# Designing an antibody against a PqqD family protein

The target is a PqqD family protein from the TACK group.

Target sequence: MAAEKLFRRGQLGETPQGEKLLVNDKGMAYLVSDPVIAIWSSFEGNTPEEVVQEVAAVIGRDPSEVREPIMQIVSQLKEAELLAPGE

Starting antibody Fv, numbered sequentially along each chain: VH: EVQLQESGPGLVQPSQSLSITCTVSGFSLSKNLFHWVRQSPGKGLEWLGVITVKNTVLYNAAFISRLSISKDNSKSQVFFKMNSLQTNDTAIYFCVRRHYDDGGLEYWGQGTLVTVSA VL: DVLMTQTPLSLPVSLGDQASISCRSSQTDDADIEFAVLEWYLQKPGQSPKLLIYKTSNRASGVPDRFSGSGSGTDFTLKISRVEAADLGVYYCFQLNFLNPTFGGGTKLEIK

Here is the predicted structure of the unmutated complex.
Amino acid sequence: MAAEKLFRRGQLGETPQGEKLLVNDKGMAYLVSDPVIAIWSSFEGNTPEEVVQEVAAVIGRDPSEVREPIMQIVSQLKEAELLAPGE
Amino acid sequence: EVQLQESGPGLVQPSQSLSITCTVSGFSLSKNLFHWVRQSPGKGLEWLGVITVKNTVLYNAAFISRLSISKDNSKSQVFFKMNSLQTNDTAIYFCVRRHYDDGGLEYWGQGTLVTVSA
Amino acid sequence: DVLMTQTPLSLPVSLGDQASISCRSSQTDDADIEFAVLEWYLQKPGQSPKLLIYKTSNRASGVPDRFSGSGSGTDFTLKISRVEAADLGVYYCFQLNFLNPTFGGGTKLEIK
Repeated sequence: MAAEKLFRRGQLGETPQGEKLLVNDKGMAYLVSDPVIAIWSSFEGNTPEEVVQEVAAVIGRDPSEVREPIMQIVSQLKEAELLAPGE
Repeated sequence: EVQLQESGPGLVQPSQSLSITCTVSGFSLSKNLFHWVRQSPGKGLEWLGVITVKNTVLYNAAFISRLSISKDNSKSQVFFKMNSLQTNDTAIYFCVRRHYDDGGLEYWGQGTLVTVSA
Repeated sequence: DVLMTQTPLSLPVSLGDQASISCRSSQTDDADIEFAVLEWYLQKPGQSPKLLIYKTSNRASGVPDRFSGSGSGTDFTLKISRVEAADLGVYYCFQLNFLNPTFGGGTKLEIK
């Protein structure tokens, strides 16, 4: 299951107040932070563990330090249908 | 000996696309991350994104909708494309290398000035 | 959205003075604060920025020991013990936190 490749779905939008949202293909909108957008945007056929490794390299940290926060974001994005397998 | 050189269009009209090529020499690409940073009078230095050793790309959220970063290891080139330019996108654009290990942004290109003017 | 606030914006000095530049993050997320890593850069006129300090307090290769970085959480400081002419220019902090890398607005170190 850790080897499942995921693809980002949906689009980036804004509220009238300028707050960032991601809108899935069913039109459901979710308020999101910049780190969530960055993780979402990195998925173009990547596994979650690959993204953990690459983010750790970008910020100069051990992957074990960032795995849990990233996996939580991935889980939330999958539940919101903003990440999905296959394309 | 280590060089990063940006090559861009100089002048761009509003609503057009910007393409910049960063040519890398004196370096193995196998352990390097390449960042893009711009500098403008209005916003100072802005981090735009990074492409990793294995081609994962992370973007600044403010630019994700119009920015694409890629590279070609066989040509030692990193590519930057940004769509829908406006006058406030006028800036010096830098290609920057971070070594795989715990370094900062150690190697900056000289930068390429991009002016967006009607 | 993280804001990096540098103070002062301009720091006039005489050669040989001590200089102190502050950088403060608006970050409030405890996890992002824990992962915060700060870098300092010097940009001289007509040149690209040059790395001085990484991981808050480590001097980059070739950087004199009169430069020191310190801080934690949301508050960081760069100190220069004896300013030399080569140190003049604009100093930027850069916070590398959880996927929200942000530069400060800059501090110009100049002769008064």

Every structure and effect described here is computed rather than measured.

## The light-chain loops and CDR-H2

Step 1. What follows from light-chain Glu34 to Ser (CDR-L1), Lys55 to Asp (CDR-L2) and Leu99 to Val (CDR-L3)?

Prediction: Binding is expected to stay about the same, so the start remains the running best. Asp55 gains a salt bridge with target Arg61, which position 34 only grazes either way. The shorter Val99 keeps target Pro35 and adds Asp34, but gives up Ala38, Ile39 and Val55. Gains and losses may cancel.

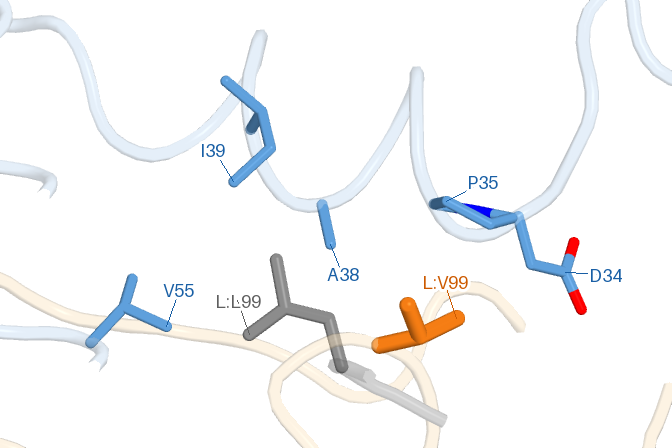
Light-chain Leu99 to Val beside target Asp34, Pro35, Ala38, Ile39 and Val55, with the old side chain gray, the new one orange and the target blue. These views use one predicted model apiece and draw its polar contacts as dashes; the discussion ignores those that don't recur across predictions.

Step 2. How does CDR-H2 respond to heavy-chain Thr52 to Asp and Leu58 to Val?

Prediction: This is expected to be a much weaker binder and is set aside. Thr52 hydrogen-bonded to target Glu54, and Leu58 lay against target Val58. The variant cannot be placed reliably, so charge repulsion from Asp52 and the shorter reach of Val are only possible causes.

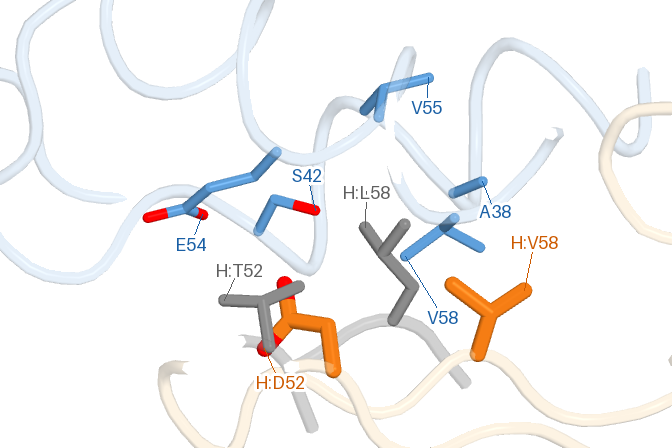
Heavy-chain Thr52 to Asp and Leu58 to Val, near target Glu54, Val55 and Val58.

Step 3. What about heavy-chain Arg98 to Lys (CDR-H3) with light-chain Phe98 to Met (CDR-L3)?

Prediction: The pair comes out level and is not kept. Arg98 only brushed target Val58, and Lys makes no lasting contact. Phe98 covered target Pro35, Val66, Pro69, Ile70 and Ile73, whereas Met merely skims Pro35 and Ile59. Heavy-chain Tyr100 picks up target Ala57, but the contacts hardly explain the tolerance.

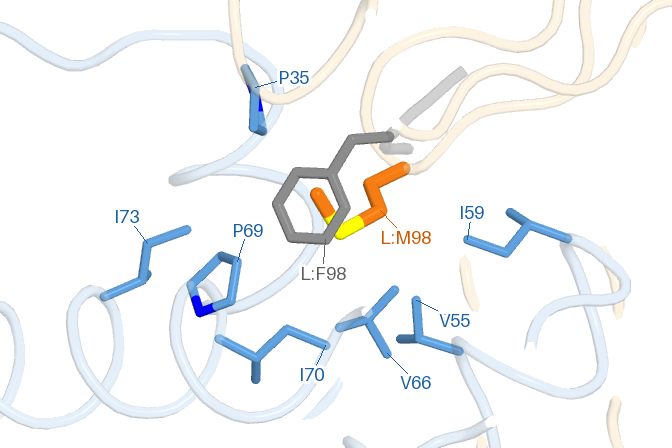
Light-chain Phe98 to Met, with target residues including Pro35, Val66 and Ile70.

Step 4. Does light-chain Ala31 to Glu matter in CDR-L1?

Prediction: Little changes in silico, and Ala31 stays. Neither side chain holds a contact with the target, so the added charge probably has no partner.

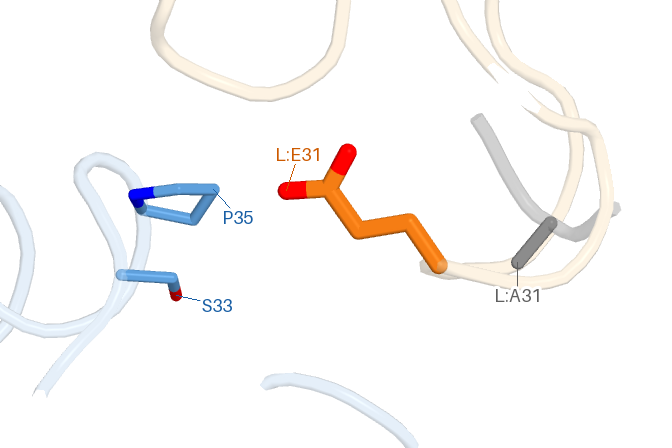
Light-chain Ala31 to Glu near target Ser33 and Pro35, with the old binder laid onto the new pose.

Step 5. What if heavy-chain Thr56 to Ser (CDR-H2) joins light-chain Asp32 to Ser (CDR-L1) and Phe98 to Met?

Prediction: The combination underperforms in silico and is dropped. Thr56 rested on target Glu54, Phe98 covered a hydrophobic patch, and Asp32 had no regular partner. The new binding arrangement is uncertain, and since Met98 was tolerated in step 3, it cannot simply take the blame.

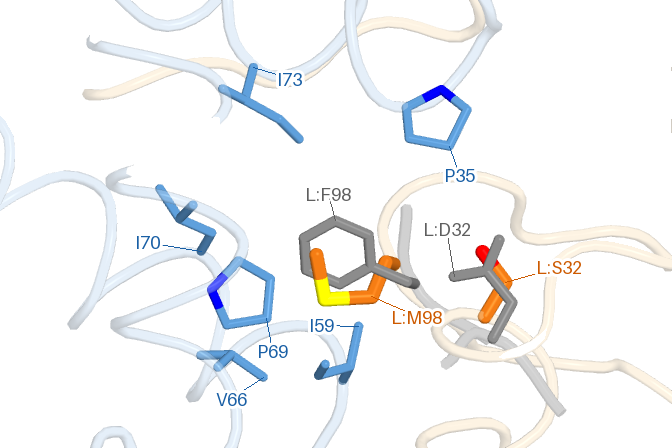
Light-chain Phe98 to Met and Asp32 to Ser, with target Pro35, Val66 and Ile70 among those drawn.

## Around target Glu54 and Arg61

Step 6. How do heavy-chain Lys54 to Arg (CDR-H2) and light-chain Asp32 to Tyr and Val37 to Thr (both CDR-L1) fare?

Prediction: They are predicted to improve binding, and all three enter the running best. Arg54 keeps the lysine's packing on target Glu54 and adds a hydrogen bond involving the backbone. Tyr32 reaches target Pro35, whose nonpolar ring suits an aromatic partner. Thr37 largely loses the valine's contact with target Arg61. No substitution can be credited alone.

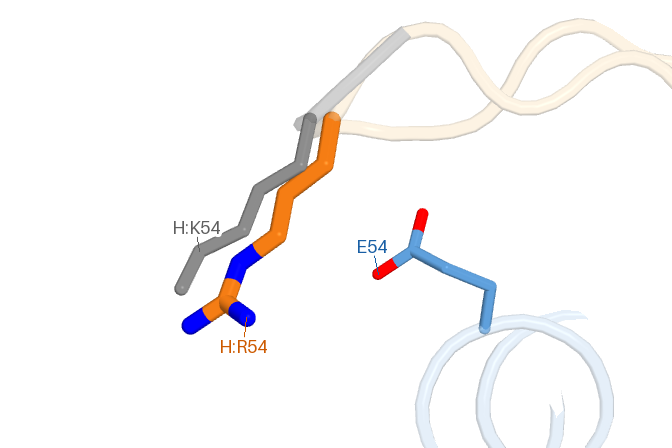
Heavy-chain Lys54 to Arg beside target Glu54.

Step 7. What comes of light-chain Phe35 to Val (CDR-L1) and Leu99 to Met?

Prediction: Neither gain nor loss is expected, and the running best stands. Val35 trades target Pro69 for Ile59 but keeps Glu65, Val66 and the backbone hydrogen bond to Arg61. Met99 retains only target Pro35. New hydrogen bonds from light-chain Ala36 to target Arg61 and light-chain Lys55 to target Gly60 may compensate.

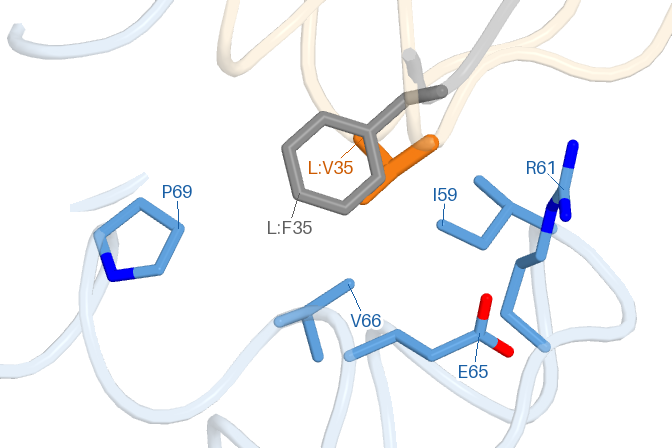
Light-chain Phe35 to Val among target Ile59, Arg61, Glu65, Val66 and Pro69.

Step 8. What does heavy-chain Leu58 to Phe do by itself?

Prediction: It comes out ahead in the prediction and is carried forward. Leu touched target Val55 and Val58, and Phe extends this to Ala38, Ser42 and Glu54. The broad ring probably fills the space between these helical residues better, although light-chain Leu99 loses target Pro35.

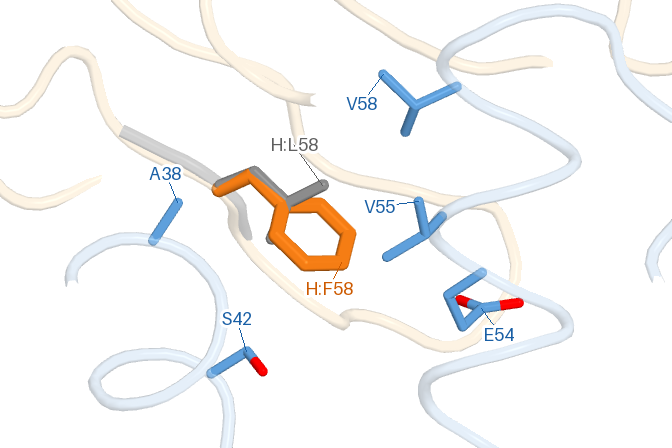
Heavy-chain Leu58 to Phe against target Ala38, Ser42, Glu54, Val55 and Val58.

Step 9. What is the effect of heavy-chain Tyr59 to Ile (CDR-H2) and Tyr100 to Arg (CDR-H3), with light-chain Thr37 to Ser?

Prediction: Computed binding is essentially unchanged, and none is kept. Tyr59 grazed target Ala38 and Ser41, Thr37 grazed target Arg61, and Tyr100 had no stable contact. No replacement engages the target, suggesting that little was at stake.

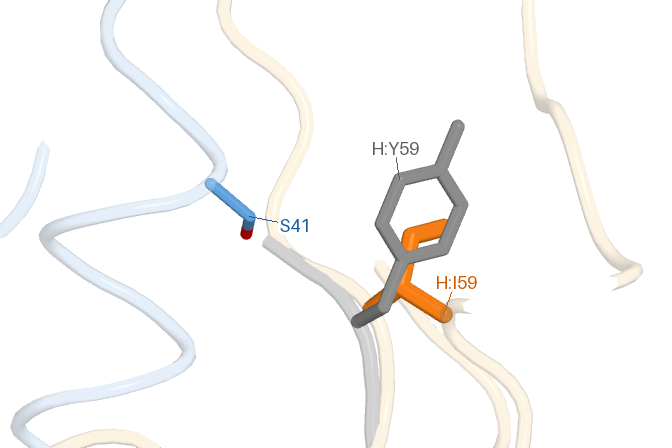
Heavy-chain Tyr59 to Ile near target Ser41.

Step 10. Where do heavy-chain Phe58 to Gln and light-chain Phe35 to Leu lead?

Prediction: They bring a large predicted loss and are discarded. Polar Gln58 only brushes target Ser42, Val55 and Val58. Leu35 keeps its backbone bond to target Arg61 but stops packing against Arg61 and Pro69. Since Val35 was tolerated, position 58 is the likelier cause.

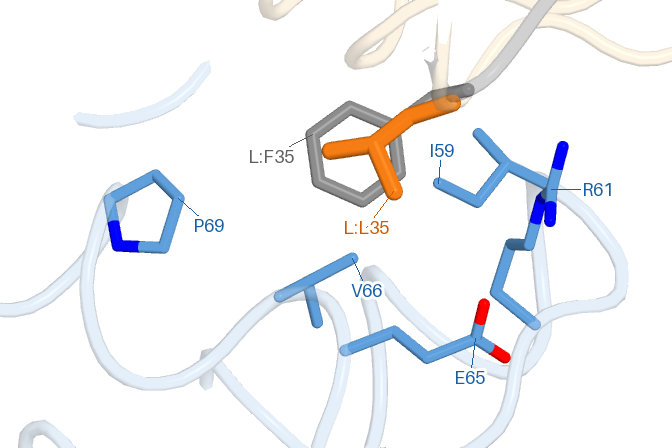
Light-chain Phe35 to Leu, with target Arg61, Glu65, Val66 and Pro69.

## The hydrophobic surface around target Val58 and Ile59

Step 11. What happens with heavy-chain Arg54 to Glu and Tyr100 to His, plus light-chain Phe98 to Arg?

Prediction: The set is predicted to impair binding, so the running best holds. Glu54 forfeits the arginine's salt bridge, here with target Glu50, and places an acid beside target Glu54. Phe98 covered target Pro35, Ile39, Val55, Ile59, Val66 and Ile70, but charged Arg keeps only Pro35. Either mismatch could contribute, while position 100 stays out of contact.

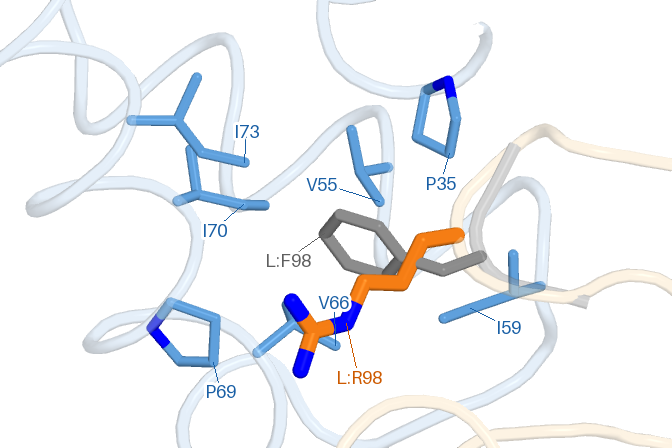
Light-chain Phe98 to Arg, with target Pro35, Val55, Ile59, Val66 and Ile70.

Step 12. How about heavy-chain Leu33 to Asp (CDR-H1) with light-chain Glu34 to Tyr?

Prediction: The pair falls far behind in the prediction and is not adopted. Leu33 lay against target Ala57 and Val58, nonpolar residues that Asp scarcely reaches and would suit poorly. Tyr34 loses a backbone hydrogen bond to target Arg61. Light-chain Phe98 and Leu99 also shed contacts, so the effect may be distributed.

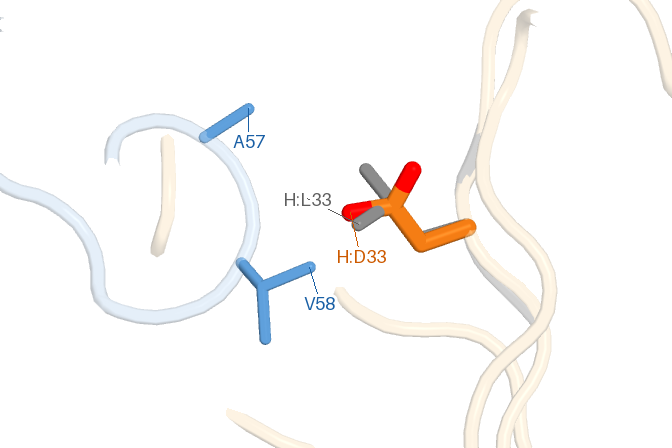
Heavy-chain Leu33 to Asp beside target Ala57 and Val58.

Step 13. What results from heavy-chain Phe58 to Leu and light-chain Phe35 to Tyr?

Prediction: A much weaker binder is expected, and both phenylalanines stay. Leu58 gives up target Ala38 and Glu54, undoing step 8. Tyr35 hydrogen-bonds to the backbone of target Glu65 but no longer packs against it or Arg61. The reversal probably explains part of the drop, and Tyr35 may add to it.

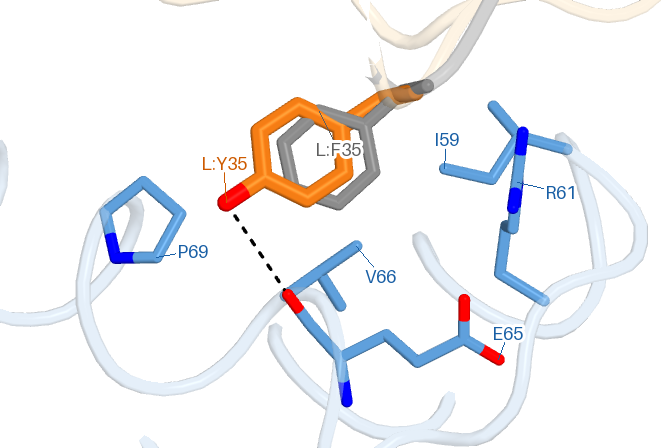
Light-chain Phe35 to Tyr among target Ile59, Arg61, Glu65, Val66 and Pro69.

Step 14. What do heavy-chain Arg98 to Gln and light-chain Pro101 to Phe (CDR-L3) bring?

Prediction: The pair outperforms in silico and joins the running best. Where Arg98 only skimmed target Val58, Gln packs against it, and its amide hydrogen-bonds to the backbone of target Ala57 and Val58. Phe101 covers target Val58 and Ile59, which Pro never steadily reached. Heavy-chain Thr56 also gains a hydrogen bond to target Asn46. Both substitutions plausibly help, but neither is tested alone.

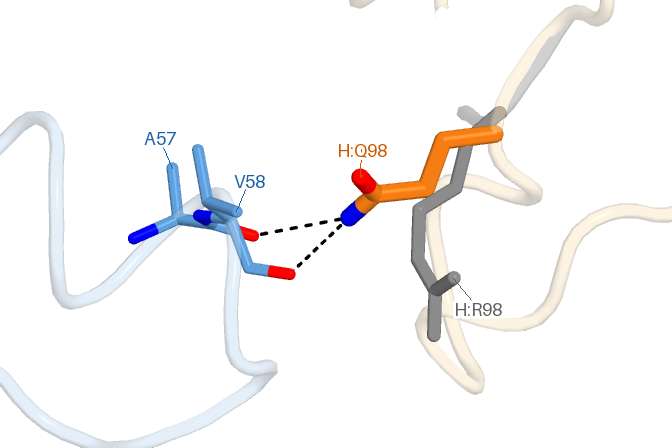
Heavy-chain Arg98 to Gln beside target Ala57 and Val58.

Step 15. How does heavy-chain Thr56 to Asp fare with light-chain Thr37 to Glu and Phe98 to Ile?

Prediction: The variant comes out behind in the prediction and is left out. Asp56 keeps the bond to target Asn46 but brings a like charge near target Glu54. Ile98 exchanges the ring's broad hydrophobic footprint for target Pro69 alone. Glu37 gains a salt bridge with target Arg61, apparently too little to compensate.

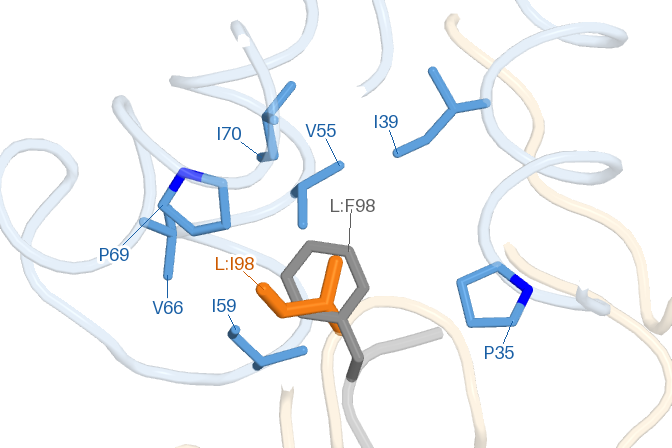
Light-chain Phe98 to Ile, with target Pro35, Ile39, Val55, Ile59 and Pro69.

## What this target wants from a binder

The best design combines steps 6, 8 and 14. It has a confidently modelled interface and is expected to be a much stronger binder than the start.

Final sequence: VH: EVQLQESGPGLVQPSQSLSITCTVSGFSLSKNLFHWVRQSPGKGLEWLGVITVRNTVFYNAAFISRLSISKDNSKSQVFFKMNSLQTNDTAIYFCVRQHYDDGGLEYWGQGTLVTVSA VL: DVLMTQTPLSLPVSLGDQASISCRSSQTDDAYIEFATLEWYLQKPGQSPKLLIYKTSNRASGVPDRFSGSGSGTDFTLKISRVEAADLGVYYCFQLNFLNFTFGGGTKLEIK

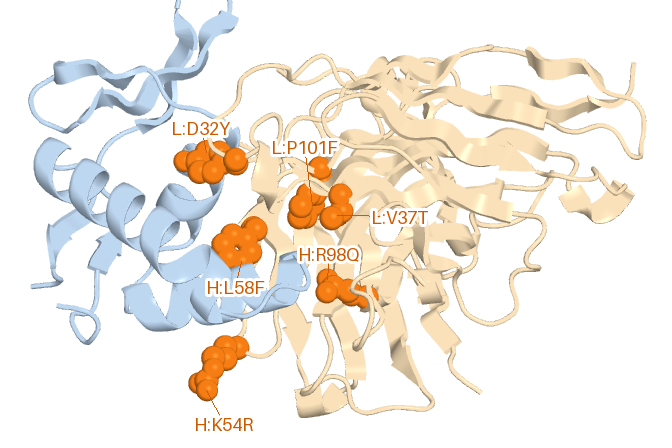
The whole final complex, with the target pale blue, the binder pale orange and side chains that differ from the start as orange spheres.

The predictions favor hydrophobic coverage of the target's helices. The clearest case is Phe at heavy-chain 58, with heavy-chain Leu33 and light-chain Phe101 also covering target Val58. Light-chain Tyr32, Phe98 and Leu99 surround target Pro35, while light-chain Phe35 covers target Val66 and Pro69, although some nonaromatic replacements at 35, 98 and 99 are tolerated.

For polar contacts, the predictions favor heavy-chain Thr52, Arg54 and Thr56 around target Glu54, and heavy-chain Gln98 against the backbone of target Ala57 and Val58.

Mostly on the evidence of combined substitutions, they disfavor acids near target Glu54, charges on the hydrophobic surface and smaller side chains at heavy-chain 58. Neither variant that adds a salt bridge to target Arg61 yields a predicted gain.